# Nanobody variants against a DUF1795 protein

The target is a DUF1795 domain-containing protein from Planctomycetota.

Target sequence: MPATFEGFGLKLLYPDNWTLAPRGEDEGDQGLTLELPTGGFLSIETLPITRGDDEILSEIDEMLREQYGSIESHEVQLDGADDNERAVDLSFYHLDLVVFSRVVLLDAPASTRDQMPIAGRLLIQFQAESRDFDANELVFTALLKQIRDT

Starting nanobody, numbered sequentially along its chain: QLQLVESGGGLVQAGGSLRLSCTASGSNYDMGWFRQGPGKEREFVAYIDYRSGSTYYADSVKGRFTISRDNAKNTLYLQMNSLKSEDTAVYYCAARTDIKGRFRLVWGKGTRVTVSS

Here is the predicted structure of the unmutated complex.
């Protein structure tokens, strides 16, 4: 049976063996993190319009390079994306495992105005060891479709 | 379709002032200013929330720039005082639209501001 998340303008069905991570009070209700039982995660965050896409993508790239060293990255076009959606695939090593990270930027639902008056984009990140990423890519695709259809 | 037309850019000496204008073809949009300097990525400058009138500024311009809006004229303004050479950029007007339940920014063509030393 799927679990349900409802908040910050989204209603999502996700696998019930994925864990909804607790968020601190200072982080508010503008996002969520789902943890895979195998150690990966999927996160969604509402970004203000004051943050540009290239700024955000550069910060993510820099953070991962600082933490993990060599990073391969490239921009991709995902199936079903509109002309305003951006996605970047990144890969790197951690503890001798290959890790994949997919970062997606898309327009936030207008319903997020009630929680964040200056909302602009959603930042979505799906990160897991390569085999777990591949095994769960269809789940990510289904979640992304739910987000796009909100 | 929403159209945004900026004006007021030009050459000005450091310490000087300029006022930018942006006329929108419609009303009831949150609006803002962004800029792109030479060799830089586009960055946020200022924003005004249509409903509340709340204003937001980048740290680099706080106290020097003022955003305002004349609702009767559908015109957004940016008053730029105490200009510095690092304020040299193309300034873009933007409006936050709601297209099929999603926010999307619509951009103007830009107006160039050059601050000379």
């Amino acid at each position: 049976m799927p679990a349900t998340f409802e908040g910050f303008g989204l209603k999502l069905l996700y696998p019930d063996n994925w864990t909804l991570a607790p968020r601190g009070e200072d982080e508010g209700d503008q996002g969520l993190t789902l943890e895979l039982p195998t150690g990966g995660f999927l996160s969604i965050e509402t970004l203000p319009i004051t943050r540009g896409d290239d700024e955000i993508l550069s910060e993510i790239d820099e953070m991962l390079r600082e933490q993990y060293g060599s990073i391969e990255s490239h921009e991709v076009q995902l199936d079903g994306a509109d002309d305003n959606e951006r996605a970047v695939d990144l890969s790197f090593y951690h503890l001798d495992l290959v890790v994949f990270s997919r970062v997606v930027l898309l327009d936030a639902p207008a319903s997020t105005r009630d929680q964040m008056p200056i909302a602009g984009r959603l930042l979505i990140q799906f990160q897991a060891e390569s085999r777990d990423f591949d095994a769960n890519e269809l789940v990510f695709t289904a979640l992304l479709k739910q987000i796009r259809d909100t | 379709q929403l159209q945004l037309v900026e004006s007021g850019g030009g050459l000005v000496q450091a310490g000087g002032s300029l006022r930018l204008s942006c006329t929108a073809s419609g009303s009831n949009y949150d609006m803002g200013w962004f800029r792109q300097g030479p060799g830089k990525e586009r960055e946020f400058v200022a924003y005004i929330d249509y409903r509340s009138g709340s204003t937001y500024y980048a740290d680099s311009v706080k106290g020097r720039f003022t955003i305002s809006r004349d609702n009767a004229k559908n015109t957004l303004y940016l008053q730029m005082n105490s200009l510095k050479s690092e304020d040299t950029a193309v300034y873009y007007c933007a409006a936050r639209t709601d297209i099929k339940g999603r926010f999307r920014l619509v951009w103007g063509k830009g107006t160039r501001v050059t601050v000379s030393s």

All structures and binding effects here are computed predictions that only experiments could confirm.

## Around target Ile118 and Arg113

Does Y47F with R51D strengthen or weaken the complex? The pair greatly strengthens it in the prediction, and this variant becomes the incumbent, the design on which further substitutions are made. Binder Phe47 keeps the tyrosine's contacts with target Ile49 and Ile118. Binder Arg51 lies against the equally positive target Arg113, whereas Asp51 only grazes it. Relief of repulsion may help, although neither substitution is tested alone.

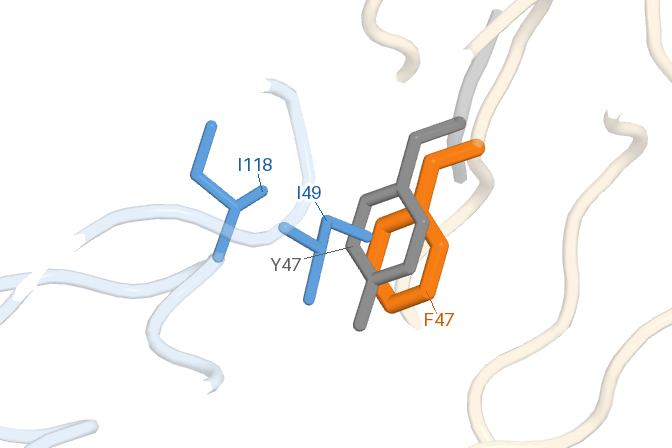
Y47F near target Ile49 and Ile118, with the old side chain gray, the new one orange and target residues blue. The close-ups each come from a single predicted structure, whose polar contacts are dashed; only those that persist from model to model count as bonds in the text.

Does binding survive D49L intact? Yes, predicted binding improves, and Leu49 is carried forward. Binder Asp49, salt-bridged to target Arg113 at the start, has no steady partner in the incumbent. Leucine brushes target Pro117 and Ile118, and probably suits this nonpolar loop better than an unpaired charge does.

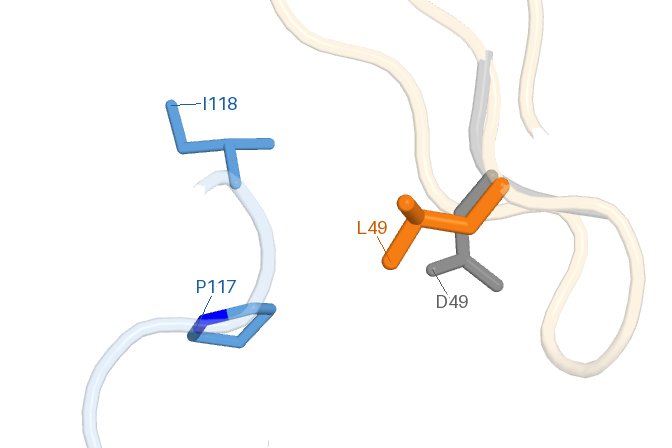
D49L beside target Pro117 and Ile118.

## The binder's long loop and the flanking contacts

Does R102Y give the target a stronger partner than the incumbent? No, a far weaker one is predicted. Binder Arg102 hydrogen-bonds to the backbone of target Asp107, Ile147 and Arg148. The tyrosine variant cannot be placed reliably, perhaps because a rigid ring cannot reproduce those bonds.

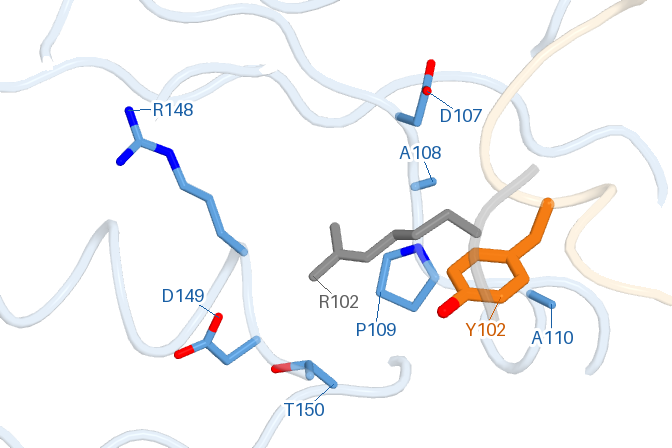
R102Y overlaid on the earlier pose, near target Asp107, Pro109 and Arg148.

Is R96V with F103V favourable or unfavourable? Unfavourable for modelled binding. Binder Val96 meets target Ile49 and Arg113 but loses the arginine's hydrogen bonds to the backbone of target Pro117 and Ala119. Binder Val103 keeps the backbone bond to target Ala108 but gives up the phenylalanine's packing against target Ala110 and Ala119. Either loss could matter.

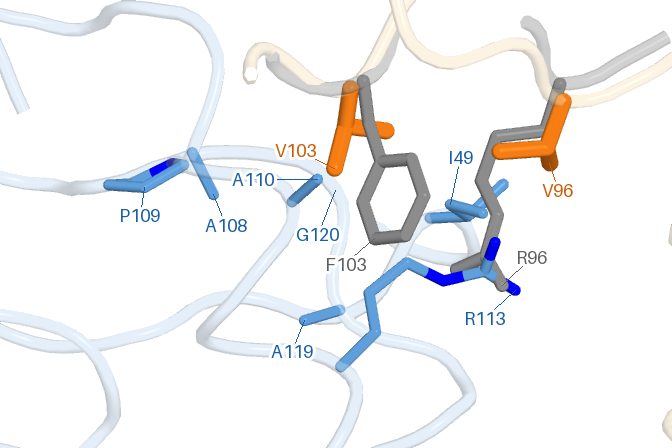
R96V and F103V among target Ile49, Ala108, Ala110, Arg113 and Ala119.

Does D98W strengthen or weaken the complex? It sharply weakens the predicted complex. Binder Asp98 hardly reaches target Ala110, while tryptophan rests against it, and binder Asp51 gains a salt bridge to target Arg113. These added contacts do not explain the decline.

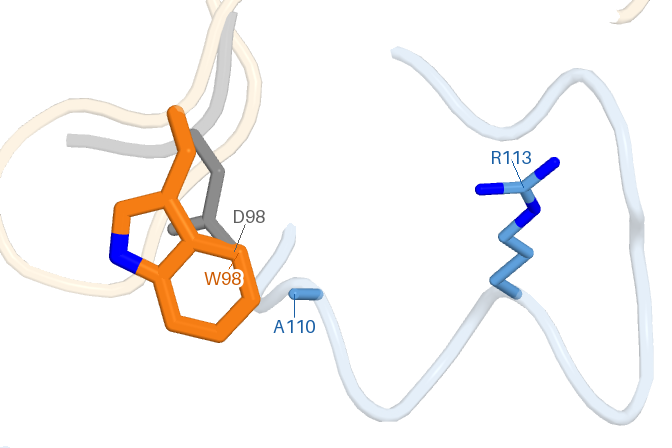
D98W beside target Ala110 and Arg113.

Does binding survive R96V on its own? No, computed binding weakens greatly, and no dependable pose emerges. Valine's side chain cannot hydrogen-bond to target Pro117 and Ala119, a likely cause. The milder decline alongside F103V suggests that these binder positions influence each other.

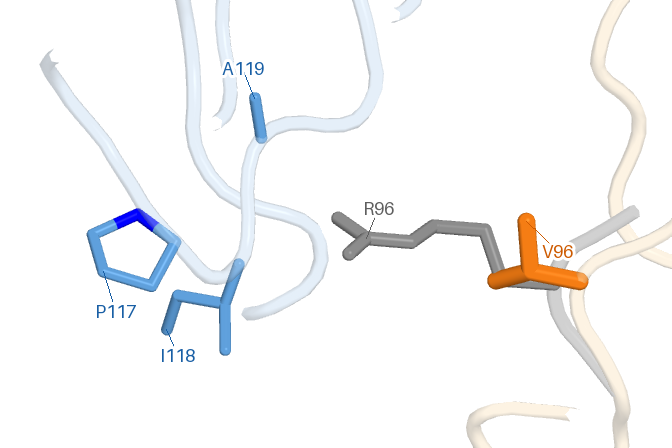
R96V overlaid on the earlier pose, near target Pro117, Ile118 and Ala119.

Does R96M make the nanobody a stronger partner? No, it is predicted to be much weaker, with an uncertain pose. Methionine is long and flexible like arginine but has no side-chain donor for the target backbone, so reach alone seems insufficient.

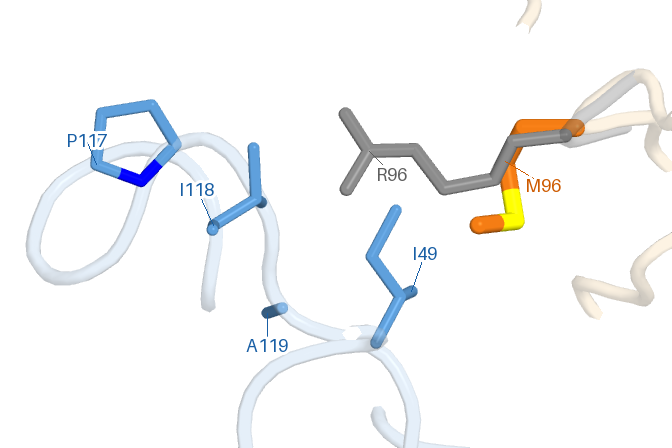
R96M overlaid on the earlier pose, near target Ile49, Pro117 and Ala119.

Is Y56P favourable or unfavourable? Strongly unfavourable for predicted binding. Binder Tyr56 leans on target Ile118, which proline scarcely reaches. Losing the aromatic surface probably costs packing, and proline may also strain the binder's backbone.

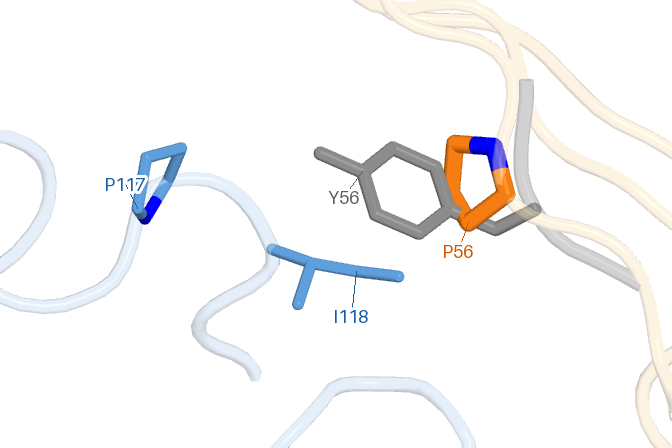
Y56P beside target Pro117 and Ile118.

Do F47Y and F103W together strengthen or weaken the complex? They weaken it greatly in the model, leaving no trustworthy pose. In the incumbent, binder Phe47 contacts target Ile49, and binder Phe103 fits against target Ala110, Arg113 and Ala119. The added hydroxyl, the larger ring or both may fit poorly.

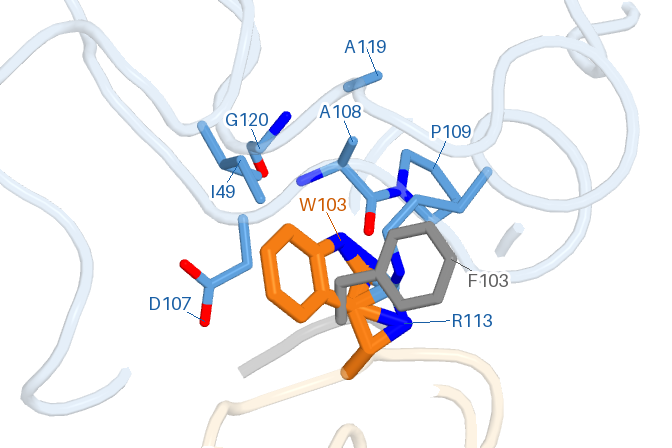
F103W near target Ala108, Pro109, Arg113 and Ala119.

Does binding survive D98L with F103E intact? No, it is expected to weaken severely. Binder Leu98, like the aspartate, only skims target Ala110. Binder Glu103 retains the backbone bond to target Ala108 and gains a salt bridge to target Arg113, but loses contact with target Ala119. A charge pair may be a poor exchange for aromatic packing, though the substitutions' effects cannot be separated.

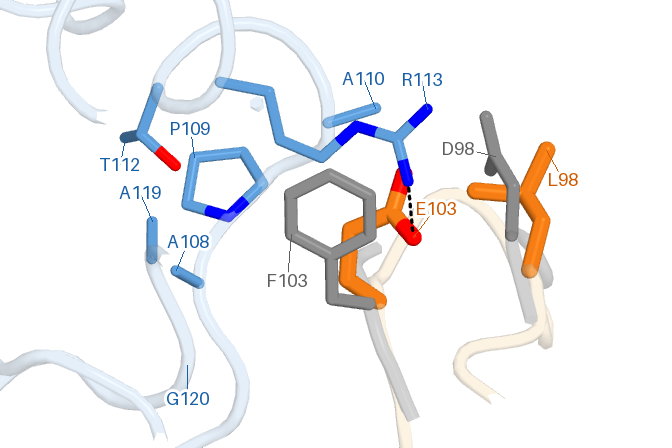
D98L and F103E among target Ala108, Ala110, Arg113 and Ala119.

Does G101W with R104E give the target a stronger partner? No, the prediction is a far weaker one with no settled pose. Binder Gly101 bonds backbone to backbone with target Ala110, while binder Arg104 forms salt bridges with target Asp82, Asp83 and Asp107. Glutamate would probably be repelled there, and tryptophan could distort the binder's loop; either might be responsible.

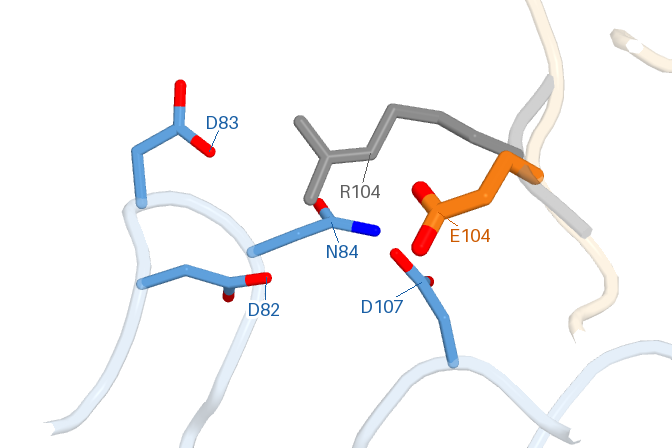
R104E overlaid on the earlier pose, near target Asp82, Asp83, Asn84 and Asp107.

Is R96A favourable or unfavourable? Highly unfavourable for computed binding, and the variant's placement is unclear. Like valine and methionine, alanine cannot replace the arginine's hydrogen bonds to target Pro117 and Ala119, which again suggests that they matter.

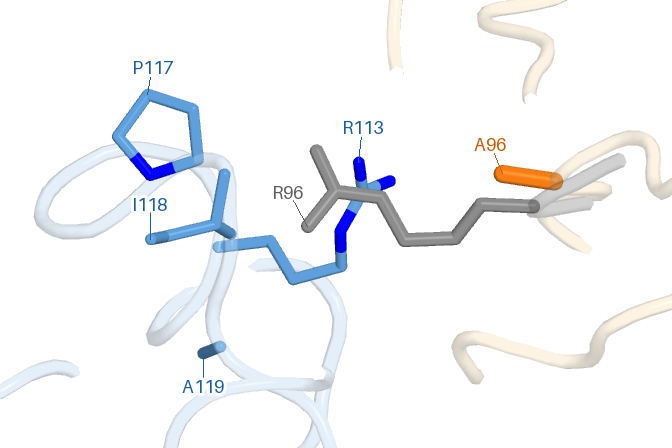
R96A near target Arg113, Pro117, Ile118 and Ala119.

Does D98V strengthen or weaken the complex? It strengthens the modelled complex, and this variant becomes the incumbent. Binder Val98 settles against target Ala110, which aspartate only brushes. Binder Arg102 also gains contact with target Ala108, and binder Phe103 with target Pro109. Since tryptophan reaches the same alanine yet fares badly, valine's compact shape may be what suits this spot.

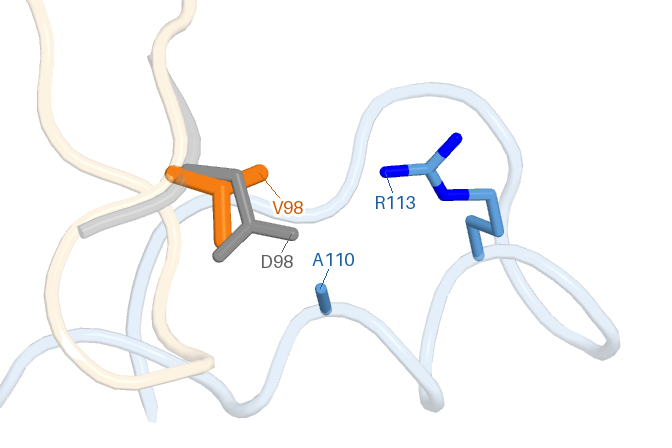
D98V beside target Ala110 and Arg113.

## Around target Ile49

Does binding survive F47Y with R96A intact? No, predicted binding falls steeply, with no reliable pose. The variant adds a hydroxyl near target Ile49 and removes the side chain that bonds to target Pro117 and Ala119. R96A alone is very damaging in the previous incumbent, so this says little about F47Y.

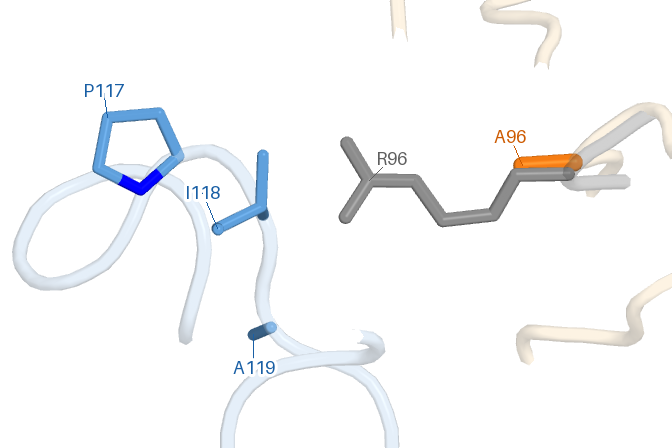
R96A overlaid on the earlier pose, near target Pro117, Ile118 and Ala119.

Does F47L give the target a stronger partner than the incumbent? No, a weaker one in the prediction. Binder Leu47 keeps the contact with target Ile49, and both it and binder Arg96 pick up target Ile118. The contacts leave the decline unexplained.

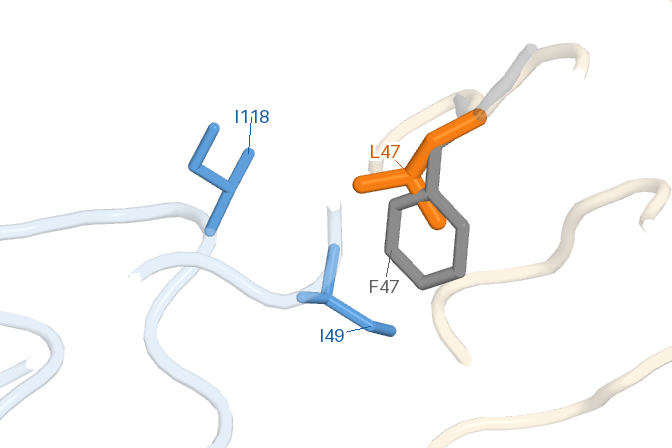
F47L beside target Ile49 and Ile118.

Is F47S favourable or unfavourable? Very unfavourable for modelled binding, and the pose is unresolved. Small, polar serine presumably cannot cover target Ile49 as the binder's phenylalanine does, consistent with the milder penalty for nonpolar leucine.

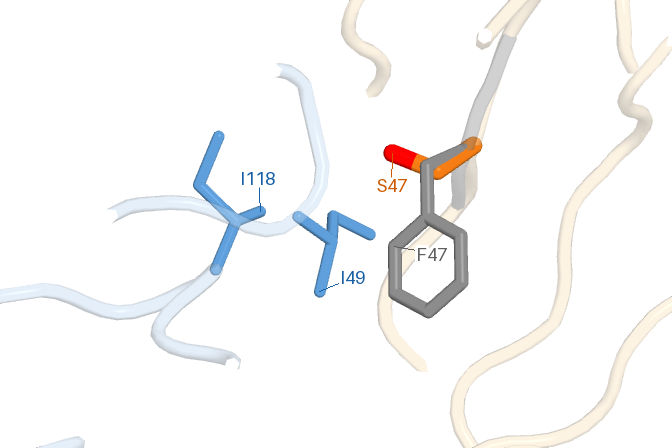
F47S overlaid on the earlier pose, near target Ile49 and Ile118.

## The target backbone near Arg148 and Pro117

Does binding survive R102K intact? Yes, it is predicted to be about the same, and the incumbent keeps Arg102. Binder Lys102 preserves packing against target Asp107, Ala108 and Pro109. It still hydrogen-bonds to the target backbone at Arg148, and trades the bonds at Asp107 and Ile147 for Thr150. Another long, positive donor apparently serves as well.

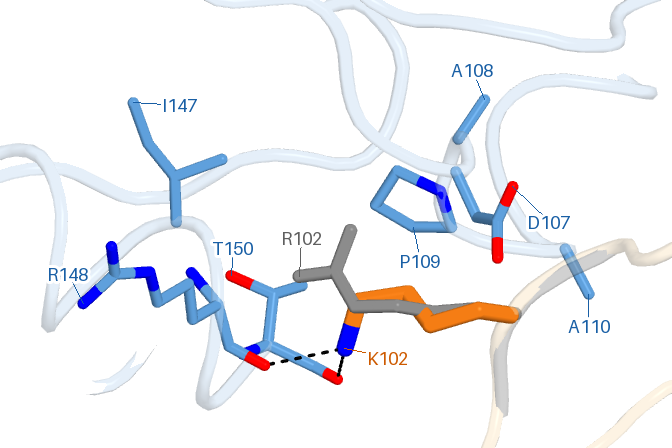
R102K among target Asp107, Ile147, Arg148 and Thr150.

Do Y56W and R96Y together strengthen or weaken the complex? They greatly weaken the computed complex, which has no convincing pose. Binder Tyr56 rests on target Ile118, where tryptophan may be too bulky, and tyrosine may miss binder Arg96's bonds to target Pro117 and Ala119. Neither effect is isolated.

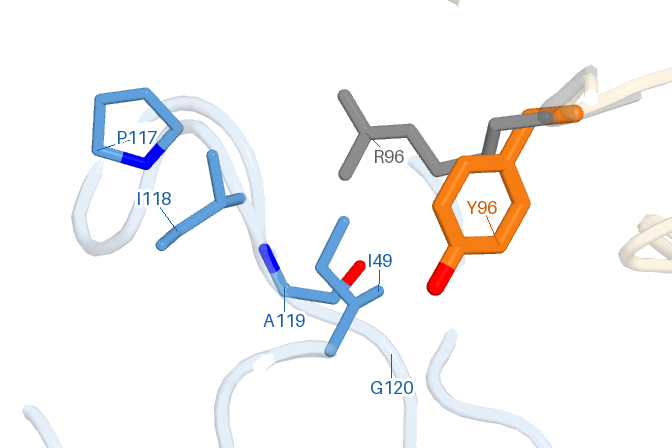
R96Y overlaid on the earlier pose, near target Ile49, Pro117, Ile118 and Ala119.

## The whole interface

The best design overall carries Y47F, D49L, R51D and D98V. It is predicted to bind far better than the start, and its interface is modelled with confidence.

Final sequence: QLQLVESGGGLVQAGGSLRLSCTASGSNYDMGWFRQGPGKEREFVAFILYDSGSTYYADSVKGRFTISRDNAKNTLYLQMNSLKSEDTAVYYCAARTVIKGRFRLVWGKGTRVTVSS

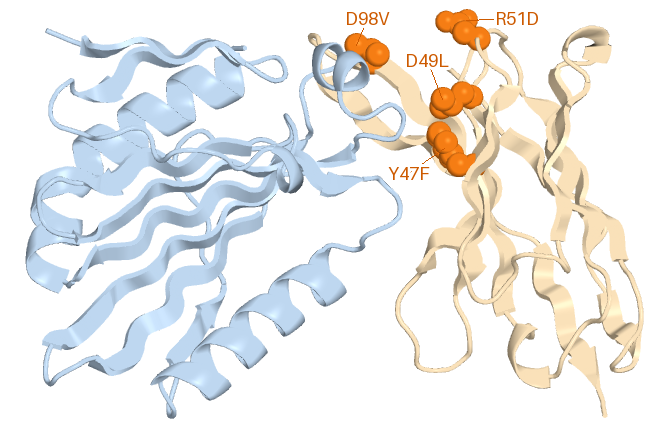
The final complex, with the target pale blue, the binder pale orange and side chains that differ from the start as orange spheres.

The predictions favour a binder whose long loop grips the target's backbone. That means arginine at binder position 96 for target Pro117 and Ala119, and arginine or lysine at binder position 102 for the region around target Arg148. Binder Gly101 and Phe103 add backbone bonds, the phenylalanine supplies packing, and binder Arg104 pairs with the target's aspartates, although these positions are only changed alongside others.

Around that grip, the predictions favour well-sized hydrophobic groups on the binder: Phe47 against target Ile49, Leu49 and the ring of Tyr56 near target Ile118, and Val98 against target Ala110.

They argue against replacing binder Arg96, shrinking Phe47, or putting proline at 56, tryptophan at 98 or tyrosine at 102. More tentatively, they also disfavour a positive charge at binder position 51 and a negative one at 103 or 104. Extra contacts alone are no assurance of better predicted binding.